Biochemist: What surface does this minibinder cover on its target, a DUF1284 domain-containing protein from Jannaschia?

Target sequence: MTLRLRPHHVLCSIGFEGSGYDGPFIANMRHIVTQVLRGPGGRDQRIWISDTADAICAPCPKRVGLGCESQDKIDRFDRDHAEALDLTPGQALSWGECHDRAVARVVPADLDRICAGCEWLPLGICKTRLAAAIAAQPGMEKGRPGEETAPNETPVV

Starting binder, 67 residues: PSPKERTERALVALEDLDYVFYSLSDEEFAYIAPKIFGEGMTKEEGFEYLEKQFDILDEIQEELANQ

The predicted pose of the binder on its target:
Amino acid sequence: MTLRLRPHHVLCSIGFEGSGYDGPFIANMRHIVTQVLRGPGGRDQRIWISDTADAICAPCPKRVGLGCESQDKIDRFDRDHAEALDLTPGQALSWGECHDRAVARVVPADLDRICAGCEWLPLGICKTRLAAAIAAQPGMEKGRPGEETAPNETPVV
Amino acid sequence: PSPKERTERALVALEDLDYVFYSLSDEEFAYIAPKIFGEGMTKEEGFEYLEKQFDILDEIQEELANQ
């Protein structure tokens, strides 16, 4: 079975820890993310990149047919995420490839731009989970030059 | 509506049903399955039915995208 995902739901699925609009939305997203994508064999899950309402949108209180009440916002999210992840609506690929593109191409600070206006971005959960996913990659130590030289982002104690 | 749009609407409807099946208890599903399908069905069999429908529509969606 192929899972339809909007481009911006790739990073949202990586960042998911129970945030969402309401109980039905959260329950559906938890099932998809924790049992399908993060579960056994999840890397081999076939994904269809959608430019319309997808599997996560199904019980969403904002869904209107194939679209969304916040259509302009969601179109911007999808466009910016598709560009960042090199995704095209109508493309099919594995979830493992979606995940690997996200951790290779996107750093936590990028979420301030491509997820600008997301209600849950201020919680910092998506940034934290993306950072952890990047750090879990084989050979990541040589690709993290900023930890010794991070300028002025550590608050004064 | 175009064949592509009709296929997308059908896929959205199957995604709605998948959520509904997921949200029902095994007992609730056993109660409604004869009313919807005309026969008794376990929740696992219900998901197998949906998977077959998704596979058909997914293939149609891919075929239309390659035209």

Structural biologist: It covers the target's N-terminus, strand residues R4, R46 and W48, loop residues between D51 and L66, and a helical patch of P24, N28 and H31. Binder helix 1 spans most of this, while helix 3 lies against target M1, T2, R46 and W48. All the structures and binding effects are computed, not measured, and may be mistaken.

Biochemist: Each round edits the best binder so far, the reference. What does Y19->F do in helix 1?

Structural biologist: It is expected to hurt. Binder Y19 rests against target P24, N28 and P59. Phenylalanine lacks only the hydroxyl, but this variant cannot be placed reliably, so the cause is unclear.

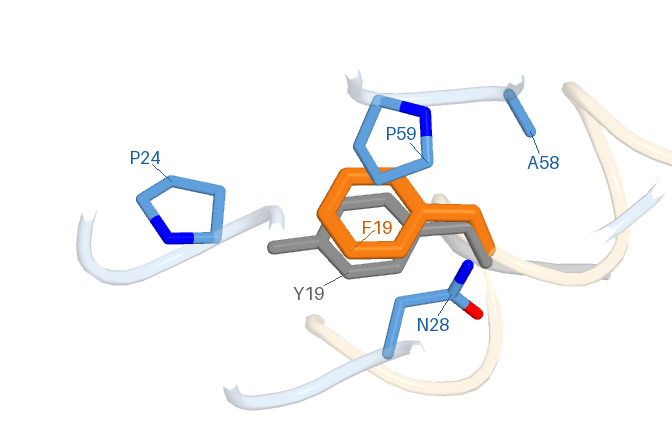
Binder edit Y19->F, with the old side chain in gray, the new one in orange, and target P24, N28, A58 and P59 in blue. Throughout, dashed lines are the polar contacts of just the one model drawn; the description keeps to bonds found in a majority of the models.

Biochemist: And Y22->R, a turn along the helix?

Structural biologist: The calculation favors it, and it becomes the reference. Arginine keeps the tyrosine's contact with target H31 and adds a hydrogen bond to target N28. Its long stem and polar tip probably let it serve both neighbors.

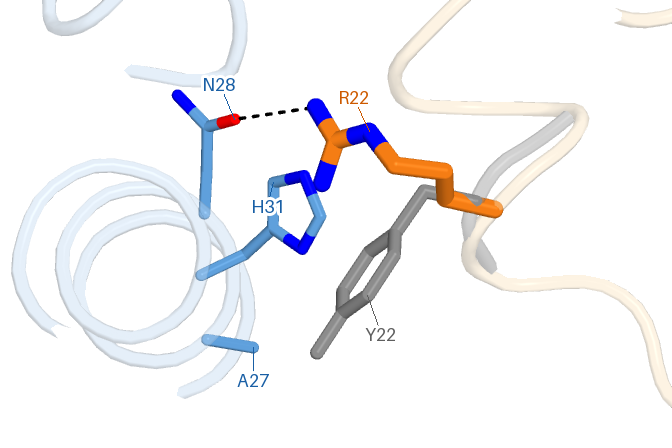
Y22->R beside target A27, N28 and H31.

Biochemist: What about L11->F together with Y19->W?

Structural biologist: That design is predicted to bind worse. Binder F11 meets target R4 as leucine does, and W19 keeps the tyrosine's partners while also reaching target A27. Binder D58 trades packing for a hydrogen bond at target T2. This round alone cannot separate the edits.

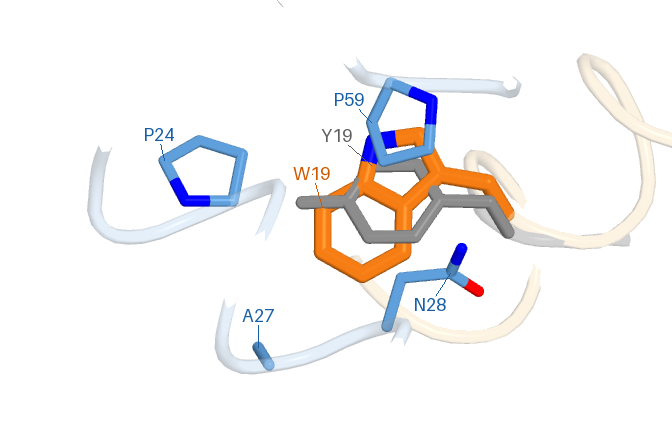
Y19->W among target P24, A27, N28 and P59.

Biochemist: How does Y19->I compare?

Structural biologist: It is inferior by the score. Isoleucine retains target N28 and P59 but misses P24, and binder R22 loses its hydrogen bond to N28. Despite new contacts elsewhere, the shorter side chain seems to cover this patch less well than a ring.

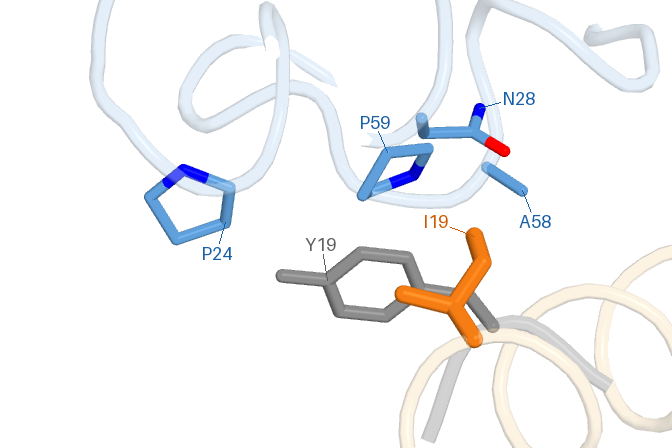
Y19->I with target P24, N28, A58 and P59.

Biochemist: What happens with E15->N, in the middle of helix 1?

Structural biologist: It is strongly disfavored by the calculation. Binder E15 forms a salt bridge with target R4 and lies against A55. Asparagine is shorter and neutral, so it presumably gives up that bridge, though the variant's placement is uncertain.

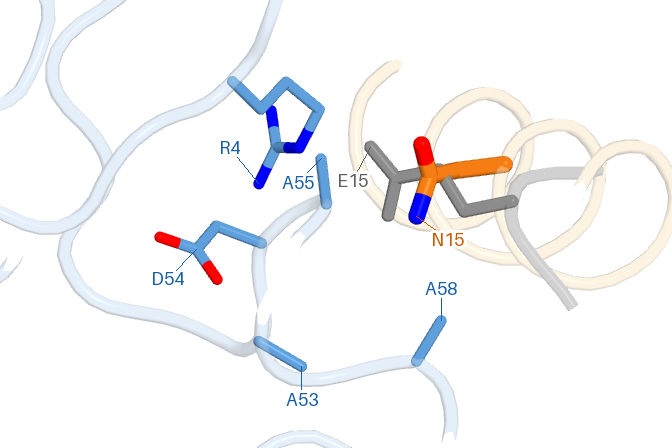
E15->N near target R4, D54 and A55.

Biochemist: And a larger residue there, E15->W?

Structural biologist: This is predicted to bind far worse. No dependable structure emerges, but tryptophan has no charge to offer target R4, and bulk appears to be no substitute.

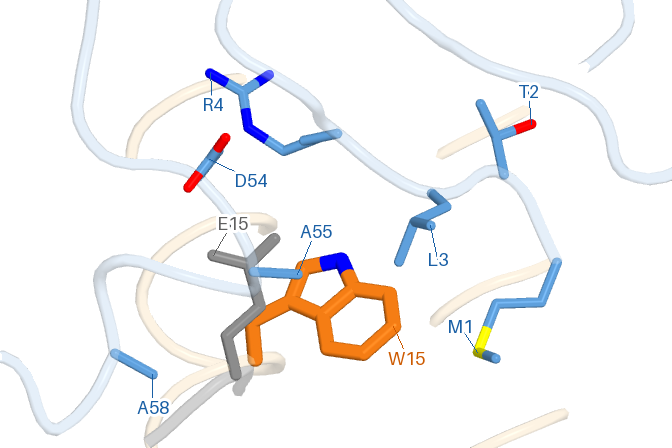
E15->W alongside target M1, T2, R4 and A55.

Biochemist: Over on helix 3, what does Q61->I do?

Structural biologist: It is expected to hurt badly. Binder Q61 lies against target W48. A stiff, branched side chain may follow that flat ring less easily than glutamine, although the modelled complex is too uncertain to show it.

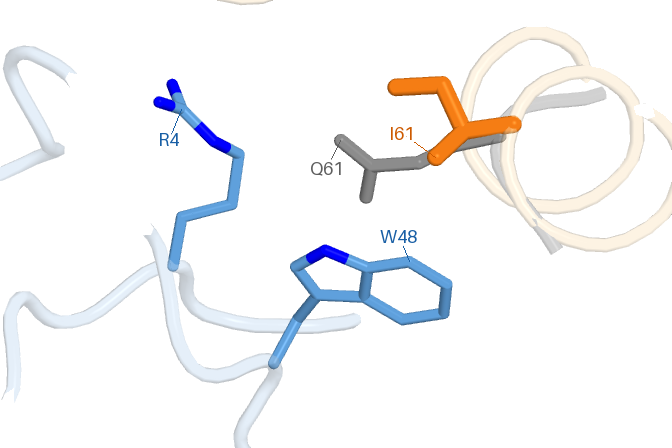
Q61->I next to target R4 and W48.

Biochemist: What about reversing a charge with R22->E?

Structural biologist: The calculation disfavors it. Glutamate loses the arginine's hydrogen bond to target N28 and only grazes H31, plausibly because it is shorter and cannot donate a hydrogen bond. Binder K4 gains a salt bridge to target D51, but the reference keeps R22.

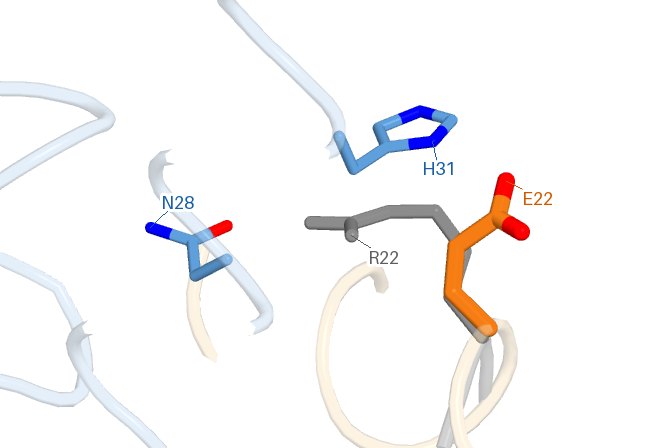
R22->E facing target N28 and H31.

Biochemist: How does L11->F fare by itself?

Structural biologist: It is about level by the score, so leucine stays. Either residue leans on target R4. Binder K4 and V12 pick up target D51 and R63, respectively, while binder E62 leaves target W48. This suggests that Y19->W is the costly part of the earlier pair.

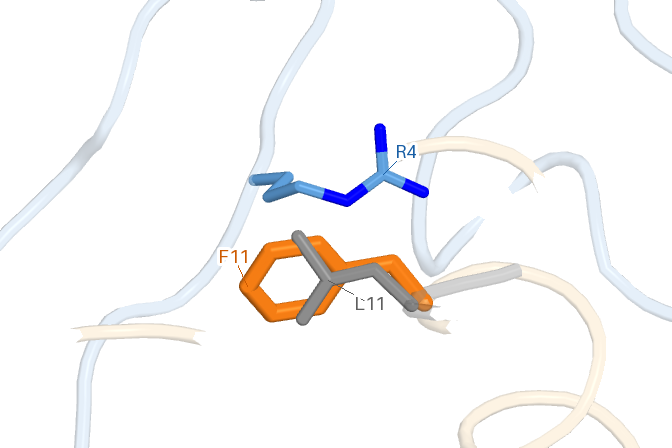
L11->F against target R4.

Biochemist: What does E15->V give?

Structural biologist: A design predicted to bind much worse. Valine touches target A58 in place of R4 and A55, and the binder shifts, its L11 moving from target R4 to L66. The glutamate's salt bridge may therefore help hold helix 1 in register.

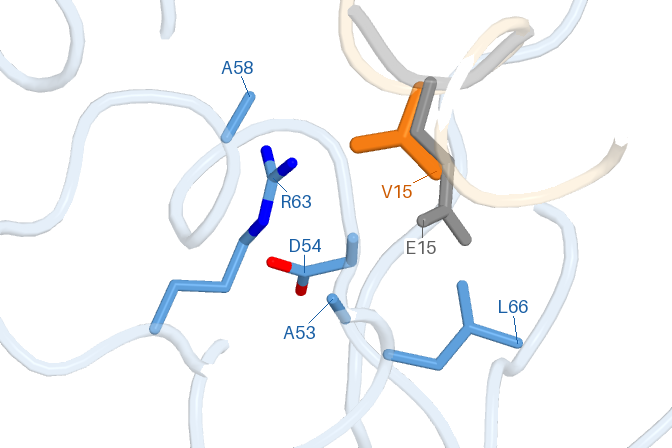
E15->V near target A53, A58, R63 and L66, with the old binder laid onto the new pose.

Biochemist: And E8->D, early in helix 1?

Structural biologist: That edit is expected to help, and it joins R22 in the reference. Aspartate still touches target L66 and still sits near the like charge of target D51. Binder K4 gains a salt bridge to D51, but that also appears in variants that do not improve, so the contacts don't fully explain the gain.

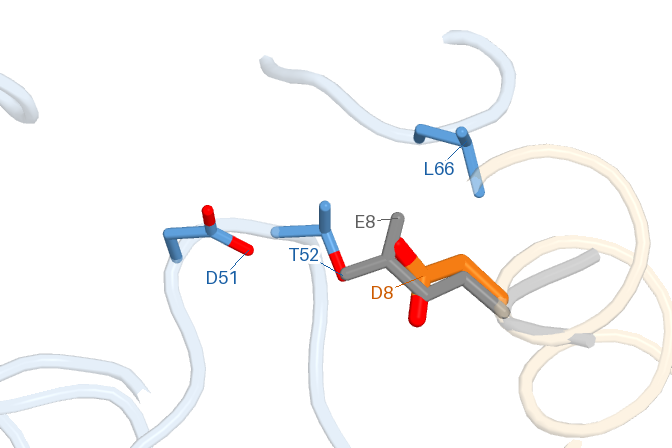
E8->D beside target D51, T52 and L66.

Biochemist: What if that charge is removed, with D8->M?

Structural biologist: The result is far inferior by the score. Methionine might seem a good way to ease repulsion from target D51 and cover L66, yet the binder finds no convincing placement. Perhaps this site prefers a short, polar side chain.

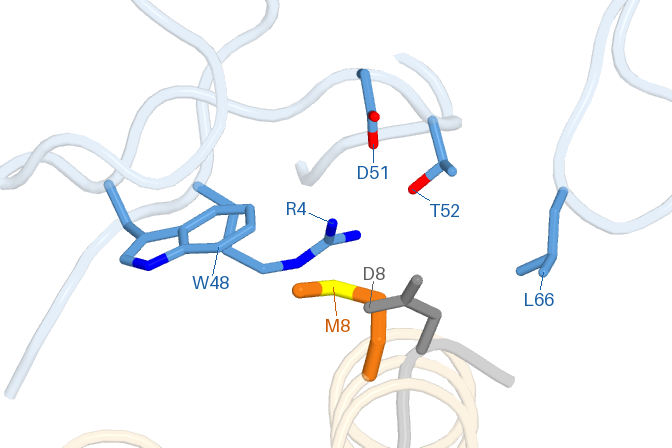
D8->M with target R4, W48, D51, T52 and L66.

Biochemist: How about an aromatic residue on helix 3, Q61->F?

Structural biologist: It is heavily disfavored by the calculation. Where glutamine rests on target W48, phenylalanine holds no lasting contact. Binder D58 also loses its hydrogen bond to the backbone of target T2, and binder Y19 leaves target P24. Both hydrophobic replacements fare poorly, suggesting that glutamine's polarity or flexibility matters.

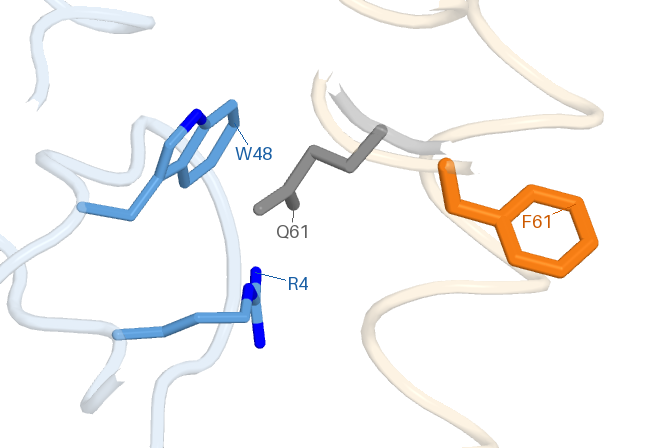
Q61->F near target R4 and W48.

Biochemist: What comes of pairing E15->I with D55->Y?

Structural biologist: Together they are expected to hurt. Binder I15 meets target A53, A58 and R63, with no salt bridge to R4, and the binder shifts much as it does with valine. On helix 3, D55 only brushes target M1, and Y55 finds no consistent partner. The lost bridge is a likely contributor, but neither edit is isolated.

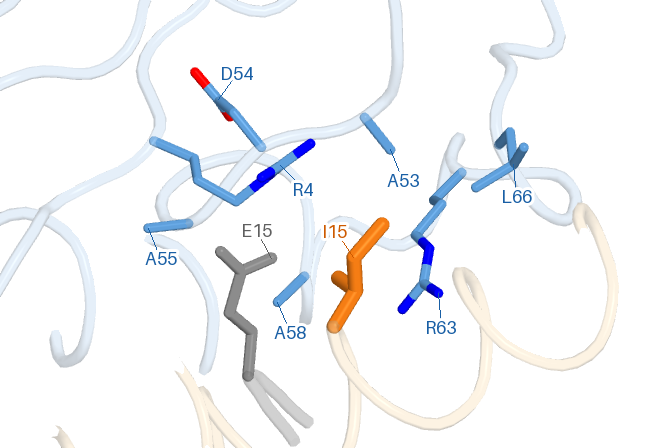
E15->I among target R4, A53, A58 and R63.

Biochemist: And E51->I, on helix 3?

Structural biologist: It is predicted to bind about equally well, and the reference stands. Both side chains touch target M1, so charge seems unimportant here. New contacts from binder D8 to target T52 and from binder Q61 to target W48, the latter a hydrogen bond, bring no clear benefit.

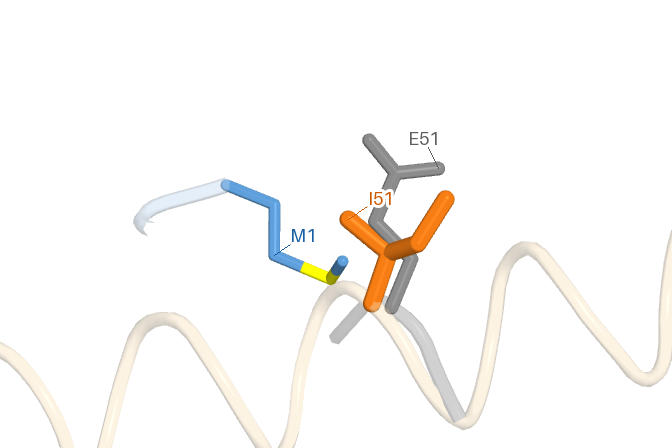
E51->I next to target M1.

Biochemist: What does V12->F do on helix 1?

Structural biologist: It is expected to hurt a great deal. Binder V12 nestles against target A53, R63 and L66. A phenyl ring is probably too large for that space, though there is no trustworthy structure to confirm it.

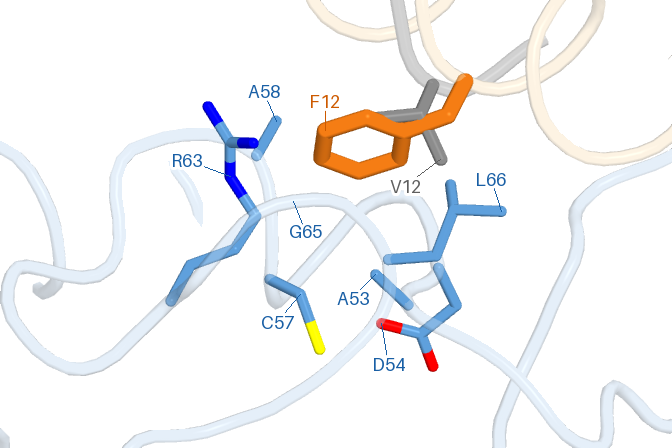
V12->F amid target A53, A58, R63 and L66.

Biochemist: How does R22->A combine with E62->H?

Structural biologist: The pair is far inferior by the score. Alanine cannot reproduce the arginine's reach to target N28 and H31. Histidine replaces a helix 3 glutamate that pairs with target R46 and touches W48. Either loss could matter, and the binder's position is unresolved.

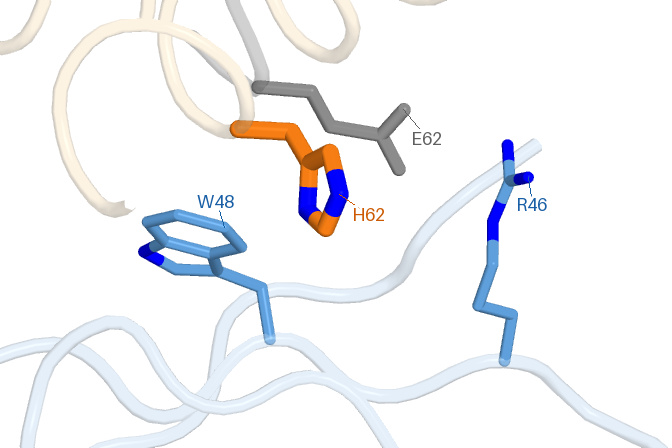
E62->H beside target R46 and W48.

Biochemist: What about D16->Y with Y19->F?

Structural biologist: This design is predicted to bind better and becomes the reference. Binder position 16 exchanges a salt bridge with target R63 for packing against A58 and P59, while F19 keeps target P24, N28 and P59. Hydrogen bonds also form from binder D8 to target T52 and from binder Q61 to target W48. The neighboring rings may form a shared nonpolar surface around the proline. Still, D16->Y never appears alone, and Y19->F alone is disfavored in the starting design, so the credit belongs to the pair.

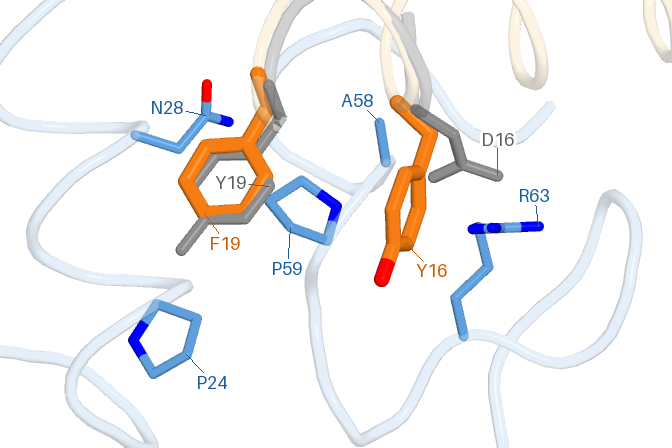
D16->Y and Y19->F with target P24, N28, A58, P59 and R63.

Biochemist: Which design ranks highest overall?

Structural biologist: The one carrying E8->D, D16->Y, Y19->F and Y22->R. It is predicted to bind far better than the start, with a confidently modelled interface.

Its sequence: PSPKERTDRALVALEYLDFVFRSLSDEEFAYIAPKIFGEGMTKEEGFEYLEKQFDILDEIQEELANQ

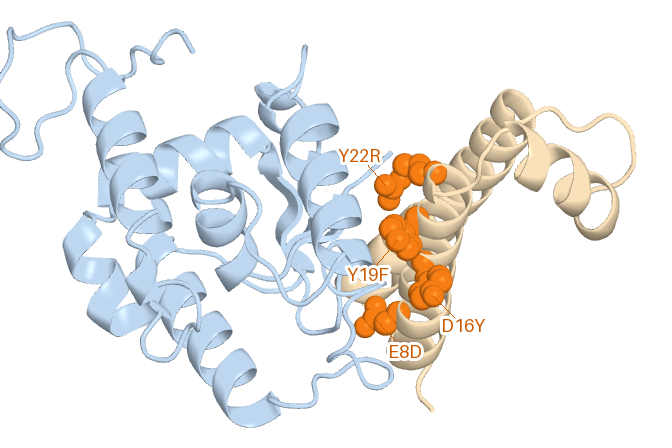
The whole final complex, with the target in pale blue, the binder in pale orange, and side chains that differ from the start as orange spheres.

Biochemist: So what does this target want from a binder?

Structural biologist: On binder helix 1, the predictions favor glutamate at 15 to pair with target R4, a compact valine at 12 against the target loop, and a short aspartate at 8. They favor tyrosine at 16 together with phenylalanine at 19 around target P59, and arginine at 22 to reach target N28 and H31. On helix 3, they favor glutamine at 61 against target W48. The best design also keeps F54, D58 and E62 against target M1, T2 and R46, respectively, though none is varied alone.

Binder positions 11 and 51 tolerate the hydrophobic replacements tried. The predictions argue against uncharged residues at 15, a bulky ring at 12, methionine at 8, isoleucine and probably tryptophan at 19, an acid at 22, and hydrophobic replacements at 61.